The target is a DUF6292 family protein from Nonomuraea, and the sequence used here may be only one domain of it. The binder is a 65-residue minibinder. Nothing here has been measured at the bench: the structures, and every claim about binding, are computed by a predictive model.

Target sequence: MAELSFHRAHEPYLKAVADAFNAAGLTVGDWFADANDPRDGCITLAEREADGDQRHVAWHEEQGWFYGTSAEDDGGGIRSIWWICDDLLPSPAEVVAAVQLCIAGDHSQATLNHGYYRDAEDDDGFEERLLAYAGSSDE

Starting design: SLEDLGIDVTGVEDPDDALLFASFLTRRKIRQLIAAGRYEEARRSAEEFARYFPQFADALEREFQ

The two are predicted to dock like this:
Amino acid sequence: MAELSFHRAHEPYLKAVADAFNAAGLTVGDWFADANDPRDGCITLAEREADGDQRHVAWHEEQGWFYGTSAEDDGGGIRSIWWICDDLLPSPAEVVAAVQLCIAGDHSQATLNHGYYRDAEDDDGFEERLLAYAGSSDE
Amino acid sequence: SLEDLGIDVTGVEDPDDALLFASFLTRRKIRQLIAAGRYEEARRSAEEFARYFPQFADALEREFQ
Repeated sequence: MAELSFHRAHEPYLKAVADAFNAAGLTVGDWFADANDPRDGCITLAEREADGDQRHVAWHEEQGWFYGTSAEDDGGGIRSIWWICDDLLPSPAEVVAAVQLCIAGDHSQATLNHGYYRDAEDDDGFEERLLAYAGSSDE
Repeated sequence: SLEDLGIDVTGVEDPDDALLFASFLTRRKIRQLIAAGRYEEARRSAEEFARYFPQFADALEREFQ
């Protein structure tokens, strides 16, 4: 079933990751997938850092995933950004595991600098991998 | 700048990463305001961010679709 546009084709993948967070006991407060160019999205967890900062897990189709923390309210600050996973499309379980390490204070498998993995227009099998997540919800 | 919008980014070295993250936070805030029925506040927030970073104007406008 190909009812999603290209610009929203990442939505089922982001949902699968959000579902994996919930299944692992990390409550998803909200999430979205946007029809940007390049495509991106963000998952915000309901649980907070010990100091009250908010926890975010963000995805960008050219740069990958990061774990980010922000001050509690609007007009607050961006506290940290940790790039995780060495793949633009790691499994939902891999994303959850990497975030769990960051939450535990273990940044040994994260970096402060992202890599450039692909141009969004590359014909590299990325779109086929992404769309695989759309088939599971149409059953 | 992000500081002109009141967003403190001193903890992040790469300004492009900080801007990307700020754009997510702004979109999230707009969604929350819309869900609460606070449409005028949501519109003002979108317009303010897009004034400084017009490359996000289309993304921010989509929140009202």

In the starting model, the binder's first helix does most of the work. L20, F21, F24 and L25 lie against a largely greasy patch of the target that includes F32, A58, F66, I78 and I81, with H56 and H60 beside it. D17 H-bonds to W83 at one end. R27 and R28 form salt bridges with the target's acids, R27 with D34 and D40 and R28 with D30, while R31 packs on F32. Ahead of the helix, the loop runs past target residues 76–81: the backbone of D8 H-bonds with the backbones of G76 and I78, and V12 packs on I78, S80 and I81. The third helix adds R62, which H-bonds to N36 and the backbone of A35, and E63, which sits near the target's D34.

Each design below is compared with the working design, meaning the best one so far.

## Design 1: V12F + L20R

Both edits replace greasy contacts. V12, in the loop, packs on the target's I78, S80 and I81; L20, in helix 1, packs on H60 and F66. The pair is predicted to bind far worse, so the starting design remains the working design. The model no longer settles on a trustworthy placement for either new side chain. A likely problem is the charge that L20R brings to a spot where leucine met the ring of F66, though V12F may share the blame.

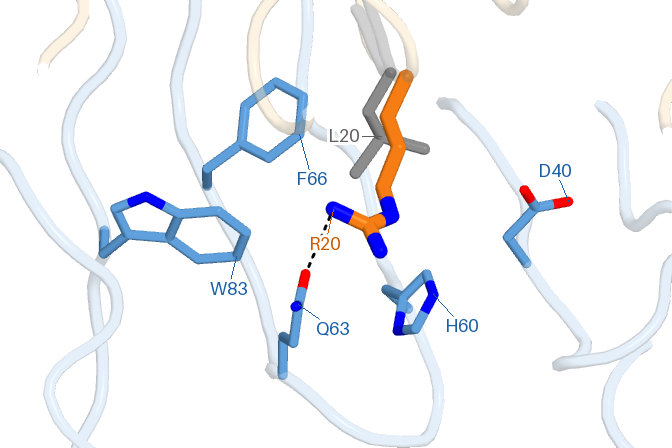
Close-up of L20R with the target's D40, H60, Q63, F66 and W83; the old side chain is gray, the new one orange and the target's residues blue. The close-ups each come from a single predicted structure, whose polar contacts are dashed; some don't hold up in repeat predictions, and the text doesn't count them.

## Design 2: L20K + R62E

L20 again starts out packed on H60 and F66. R62, in helix 3, H-bonds to N36 and the backbone of A35. With both edits the design is predicted to bind far worse, and it is dropped. K20 still packs on H60 and H-bonds to Q63, but loses F66. E62 comes close to the target's D34, and R27 loses its salt bridge with D40. Acid near acid probably hurts, but the two edits can't be separated.

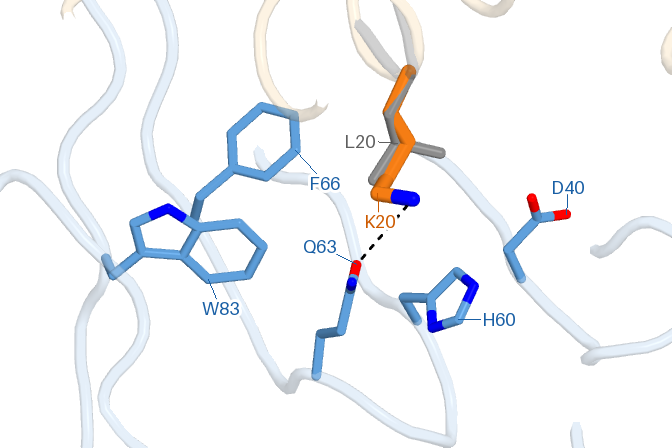
Close-up of L20K with the target's D40, H60, Q63, F66 and W83.

## Design 3: F21N + R28Y

F21 sits in the middle of the greasy patch, touching H56, F66, G68, T69, I78 and I81. R28 pairs with D30 and both packs on and H-bonds to T44. This design is predicted to bind worse, and the working design is unchanged. The binder also takes up a different pose, in which N21 packs on F66, I81 and W83, and Y28 packs on F32, D40, C42 and A58 and H-bonds to D40. Replacing a large aromatic side chain with a small polar one at 21 is a plausible cause, but the shifted pose blurs any residue-by-residue reading.

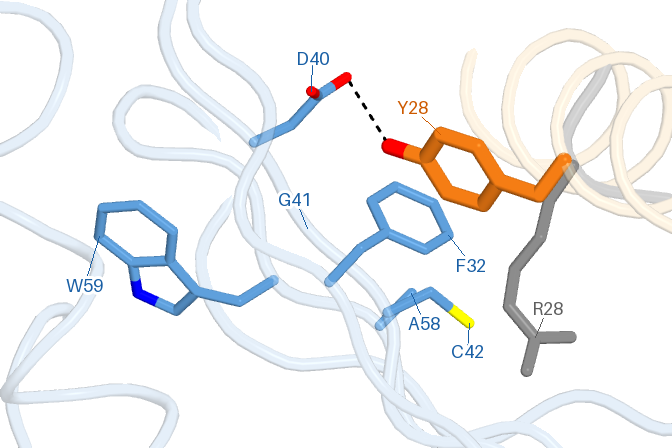
Close-up of R28Y, the old binder laid onto the new pose, with the target's F32, D40, G41, C42, A58 and W59.

## Design 4: K29L + R62Q

K29, in helix 1, only grazes the target's D74, while R62 holds N36 and the backbone of A35. The prediction is about the same binding as before, and the edits are not kept. L29 makes no lasting contact. Q62 keeps the H-bond to the backbone of A35 and swaps N36 for the target's R8. Glutamine is also polar and can H-bond, which may be why so little changes.

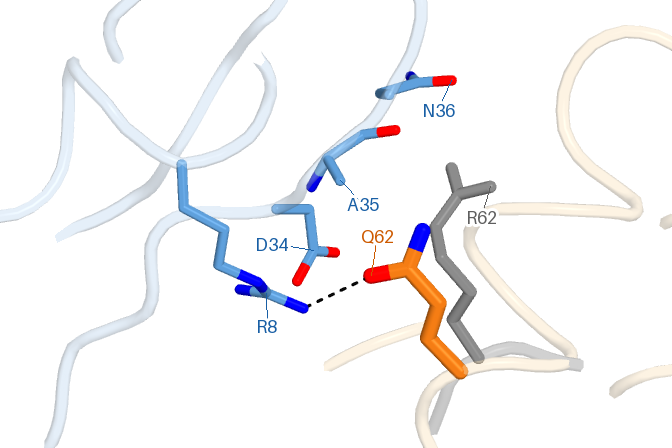
Close-up of R62Q with the target's R8, D34, A35 and N36.

## Design 5: A18S

A18 is a small helix 1 residue lying lightly against I78 and I81. Changed alone to serine, it is predicted to bind worse, and alanine stays. S18 keeps the same light touch, but L25 nearby stops packing on I78. A polar hydroxyl facing two isoleucines is a likely reason.

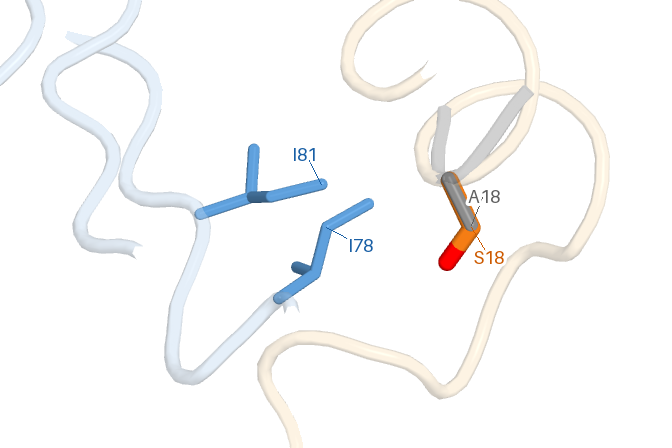
Close-up of A18S with the target's I78 and I81.

## Design 6: L20V + R28E

Here L20, packed on H60 and F66, gets shorter, and R28, paired with D30 and bound to T44, changes its charge. The design is predicted to bind worse and goes no further. V20 makes only light contact with H60, Q63 and F66. E28 still packs on T44 and H-bonds to T44 and H56, but its salt bridge with D30 is gone. Losing that charge pairing probably matters, as may the shorter side chain at 20.

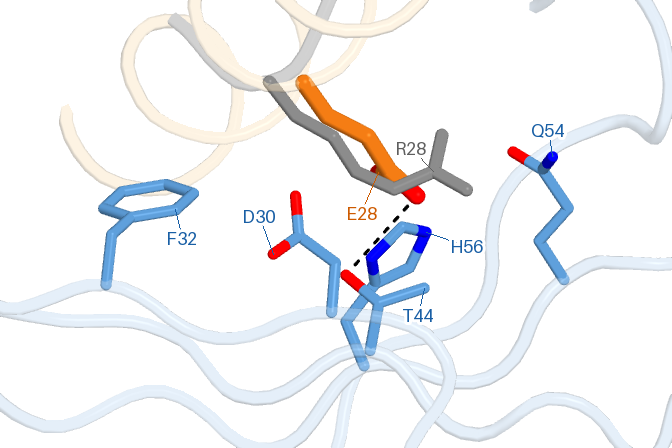
Close-up of R28E with the target's D30, F32, T44, Q54 and H56.

## Design 7: L20F + R31Q

L20 is edited once more, this time to an aromatic residue. R31, further along helix 1, packs on F32. Together these edits are predicted to bind worse, leaving the working design as it was. F20 keeps H60 but not F66, and Q31 still packs on F32. The bulkier ring may simply fit less well than leucine, although the lost positive charge at 31 could contribute.

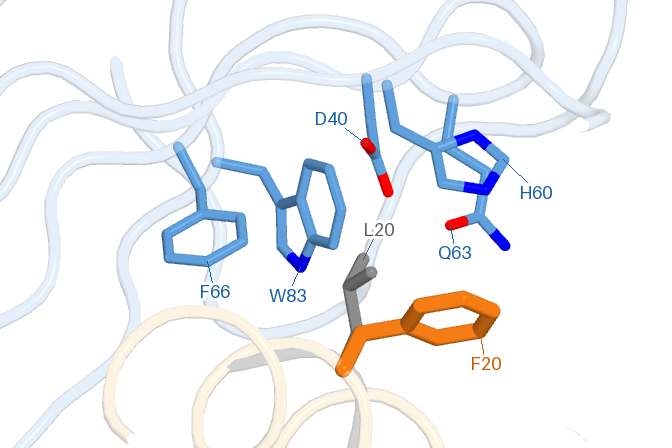
Close-up of L20F with the target's D40, H60, Q63, F66 and W83.

## Design 8: F56Y + A59V

Both edits are in helix 3. F56 has no lasting contact with the target, and A59 only skims N36. The new design is predicted to bind better and becomes the working design, with both edits carried forward. V59 now packs on N36, while Y56 still touches nothing on the target. The larger side chain at 59 is the likelier source of the gain, though F56Y was not tried separately.

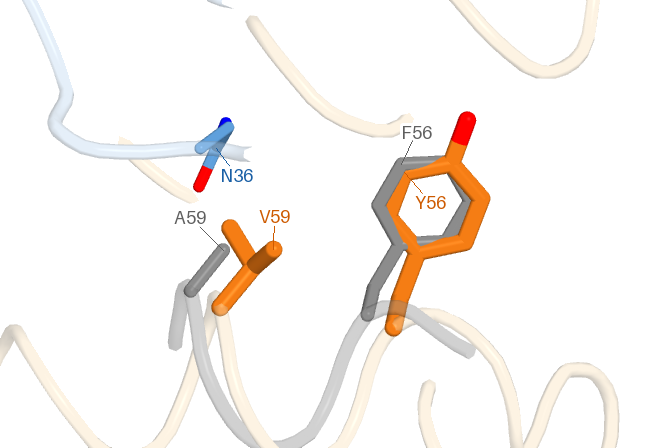
Close-up of A59V and F56Y with the target's N36.

## Design 9: D17V

D17 opens helix 1, packing on W83 and H-bonding to it. Its change to valine is the only edit, and it is predicted to bind worse; D17 stays. V17 packs on F66 and W83 but cannot make the H-bond with its side chain. Around it F21 gains A58 but loses T69, F24 loses F66 and L25 loses S70. The extra greasy contact apparently doesn't repay the lost polar one.

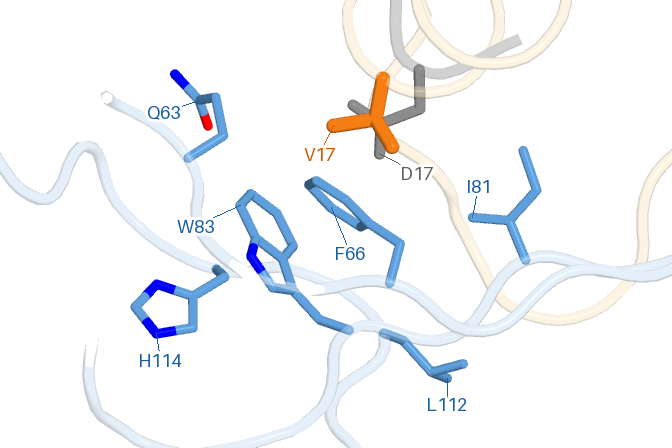
Close-up of D17V with the target's Q63, F66, I81, W83, L112 and H114.

## Design 10: D4A + D8P

Both positions are in the binder's leading loop. D4 has no lasting contact; D8 shares a backbone H-bond with I78. This version is predicted to bind better, so both edits join the working design. P8 keeps that H-bond and packs on G77, and the backbone of T10 gains an H-bond with I78, while V12 stops packing on I78. Swapping a charged side chain for a nonpolar one at 8 may help it settle against the glycine, but D4A can't be ruled out as a contributor.

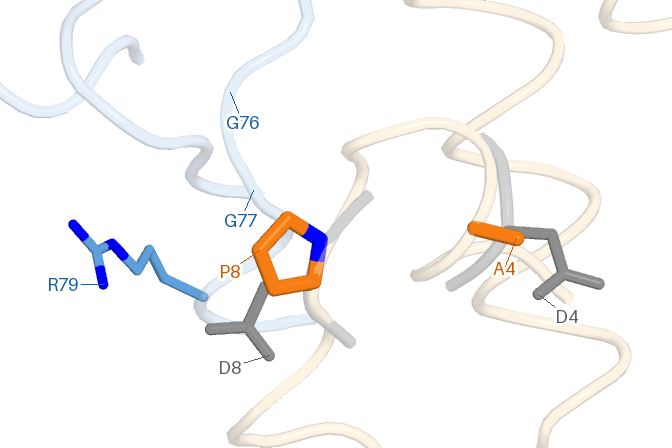
Close-up of D8P and D4A with the target's G76, G77 and R79.

## Design 11: E63L

E63, in helix 3, holds its negative charge close to the target's D34. Leucine there, as a single edit, is predicted to bind better, and E63L is carried forward. L63 itself only brushes D34, but V59 now packs on D34 and V12 is back on I78. Relief from the clash of like charges is the probable reason.

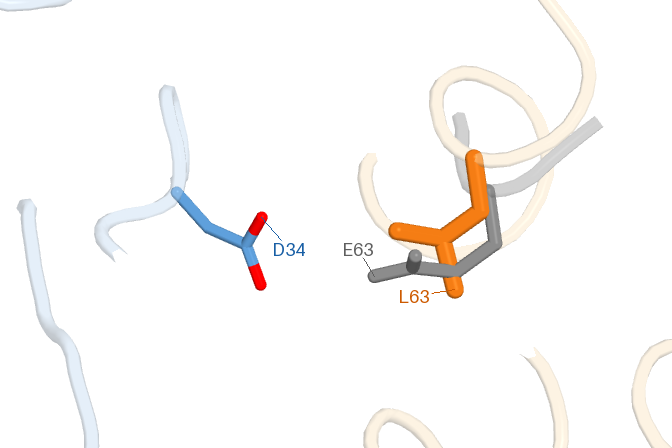
Close-up of E63L with the target's D34.

## Design 12: K29Y + R31K

K29 grazes D74. In the current model R31 packs on F32 and also forms a salt bridge with D34. The double edit is predicted to bind worse and is set aside. K31 reproduces both of R31's contacts, and Y29 packs on D74. V12, F21 and R28 each gain a contact, yet the loop suffers: I7 no longer packs on I78, and P8 loses both G77 and its backbone H-bond with I78. Those losses fit the result, but don't show which edit causes them.

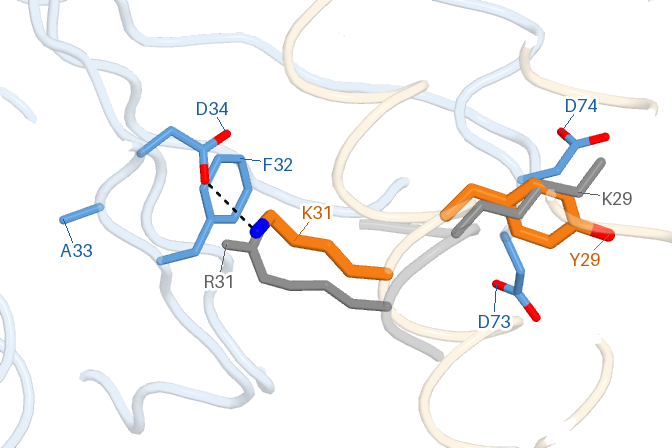
Close-up of R31K and K29Y with the target's F32, A33, D34, D73 and D74.

## Design 13: A22L + F24W

A22 lies lightly against I78. F24 is buried among F32, D40, G41, C42, A58 and F66. Enlarging both is predicted to bind far worse, and neither edit is kept. W24 holds most of its contacts, adds H60 and H-bonds to D40. The damage shows in the loop, where P8 loses G77 and I78, and G11 loses its backbone H-bond with R79. The added bulk may push the binder slightly out of place.

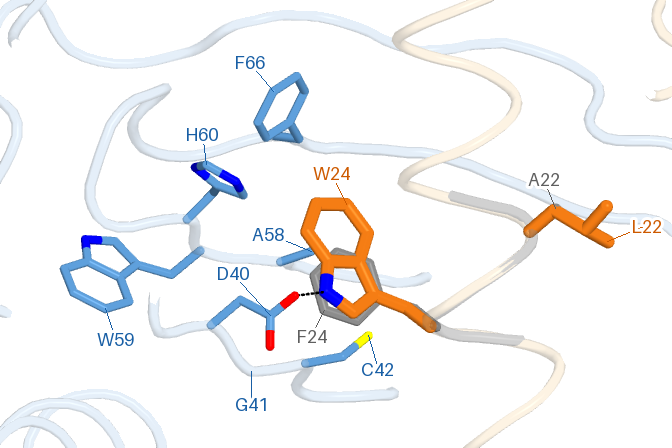
Close-up of F24W and A22L with the target's D40, G41, C42, A58, W59, H60 and F66.

## Design 14: I7V + F21E

I7, in the loop, packs on I78, and F21 fills the greasy patch described earlier. With these edits the design is predicted to bind worse, and the working design stands. V7 makes only light contact with G76 and I78. E21 keeps F66, I78 and I81 but loses H56, G68 and T69, while R28 gains an H-bond to Q54. A charged side chain is a poor match for such greasy surroundings.

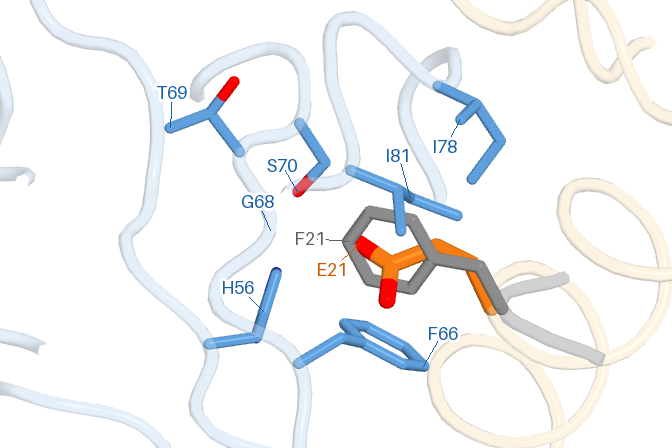
Close-up of F21E with the target's H56, F66, G68, T69, S70, I78 and I81.

## Design 15: V12I + F21I

Both edits keep the side chains greasy. V12 packs on I78, S80 and I81; F21 has its usual wide set of neighbors. The result is predicted to bind far worse, and the edits are discarded. I12 matches V12's contacts, whereas I21 loses H56, G68 and T69, and R28 loses its H-bond to T44. The missing aromatic ring at 21 is a likely factor, but the contacts don't explain so large a drop.

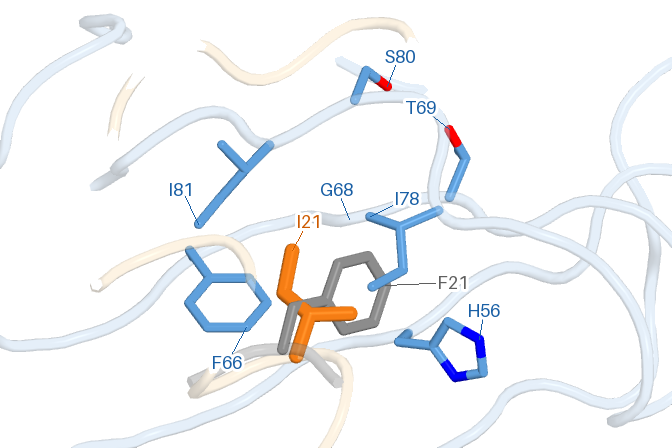
Close-up of F21I with the target's H56, F66, G68, T69, I78, S80 and I81.

## Design 16: T10L + D17V

T10 H-bonds to I78 through its backbone and also, through its side chain, to the backbone of I78. D17 holds W83, as before. This pair is predicted to bind far worse, so the working design is kept. L10 retains the backbone H-bond and packs on R79, but the side-chain H-bond is gone. V17 packs on F66, I81 and W83, again without the H-bond. G11, V12 and F24 each lose a contact too. Two polar contacts traded for greasy ones is the simplest reading.

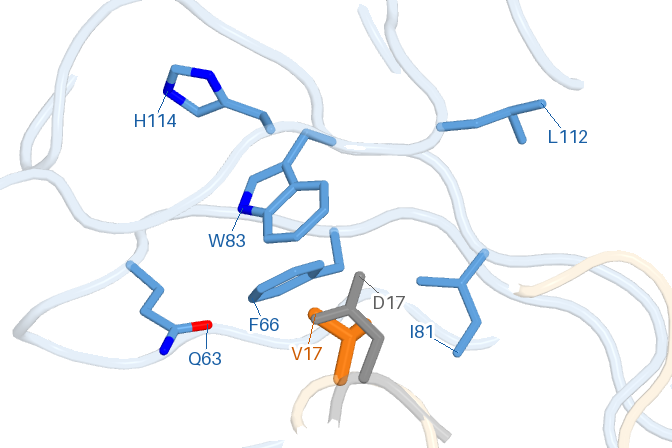
Close-up of D17V with the target's Q63, F66, I81, W83, L112 and H114.

## The best design

The best design is the working design from E63L, which carries F56Y, A59V, D4A, D8P and E63L. It is predicted to bind far better than the starting design.

Final design: SLEALGIPVTGVEDPDDALLFASFLTRRKIRQLIAAGRYEEARRSAEEFARYFPQYADVLERLFQ

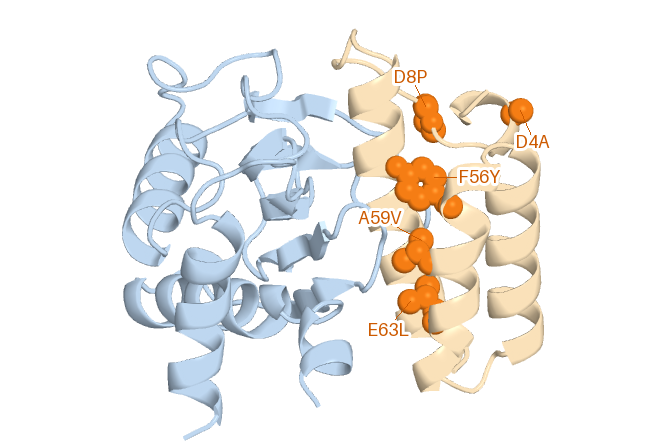
The whole final complex, with the target pale blue, the binder pale orange and the side chains that differ from the start shown as orange spheres.

## What this target wants from a binder

The predictions favor a first helix that is greasy in the middle and polar at its edges. Position 21 favors phenylalanine: asparagine, glutamic acid and isoleucine all do worse, though always alongside another edit. Position 20 favors leucine over charged, shorter or aromatic replacements, with the same caution. Phenylalanine at 24 looks well sized, and 18 favors a small, nonpolar alanine.

At 17, aspartic acid's H-bond to W83 seems worth more than extra greasy packing. Arginines at 27, 28 and 31 suit the target's acids D30, D34 and D40. Of these, 27 was never varied, and the edits at 28 and 31 were never tested alone.

The loop from 7 to 12 needs its backbone H-bonds to I78 and R79, the side-chain H-bond of T10, and modest nonpolar side chains such as I7, P8 and V12. In helix 3, valine at 59 and leucine at 63 look favorable, and 62 seems to tolerate arginine or glutamine.

The things to avoid are acids facing D34 or D30, charges in the greasy patch, and bulk that could unseat the loop.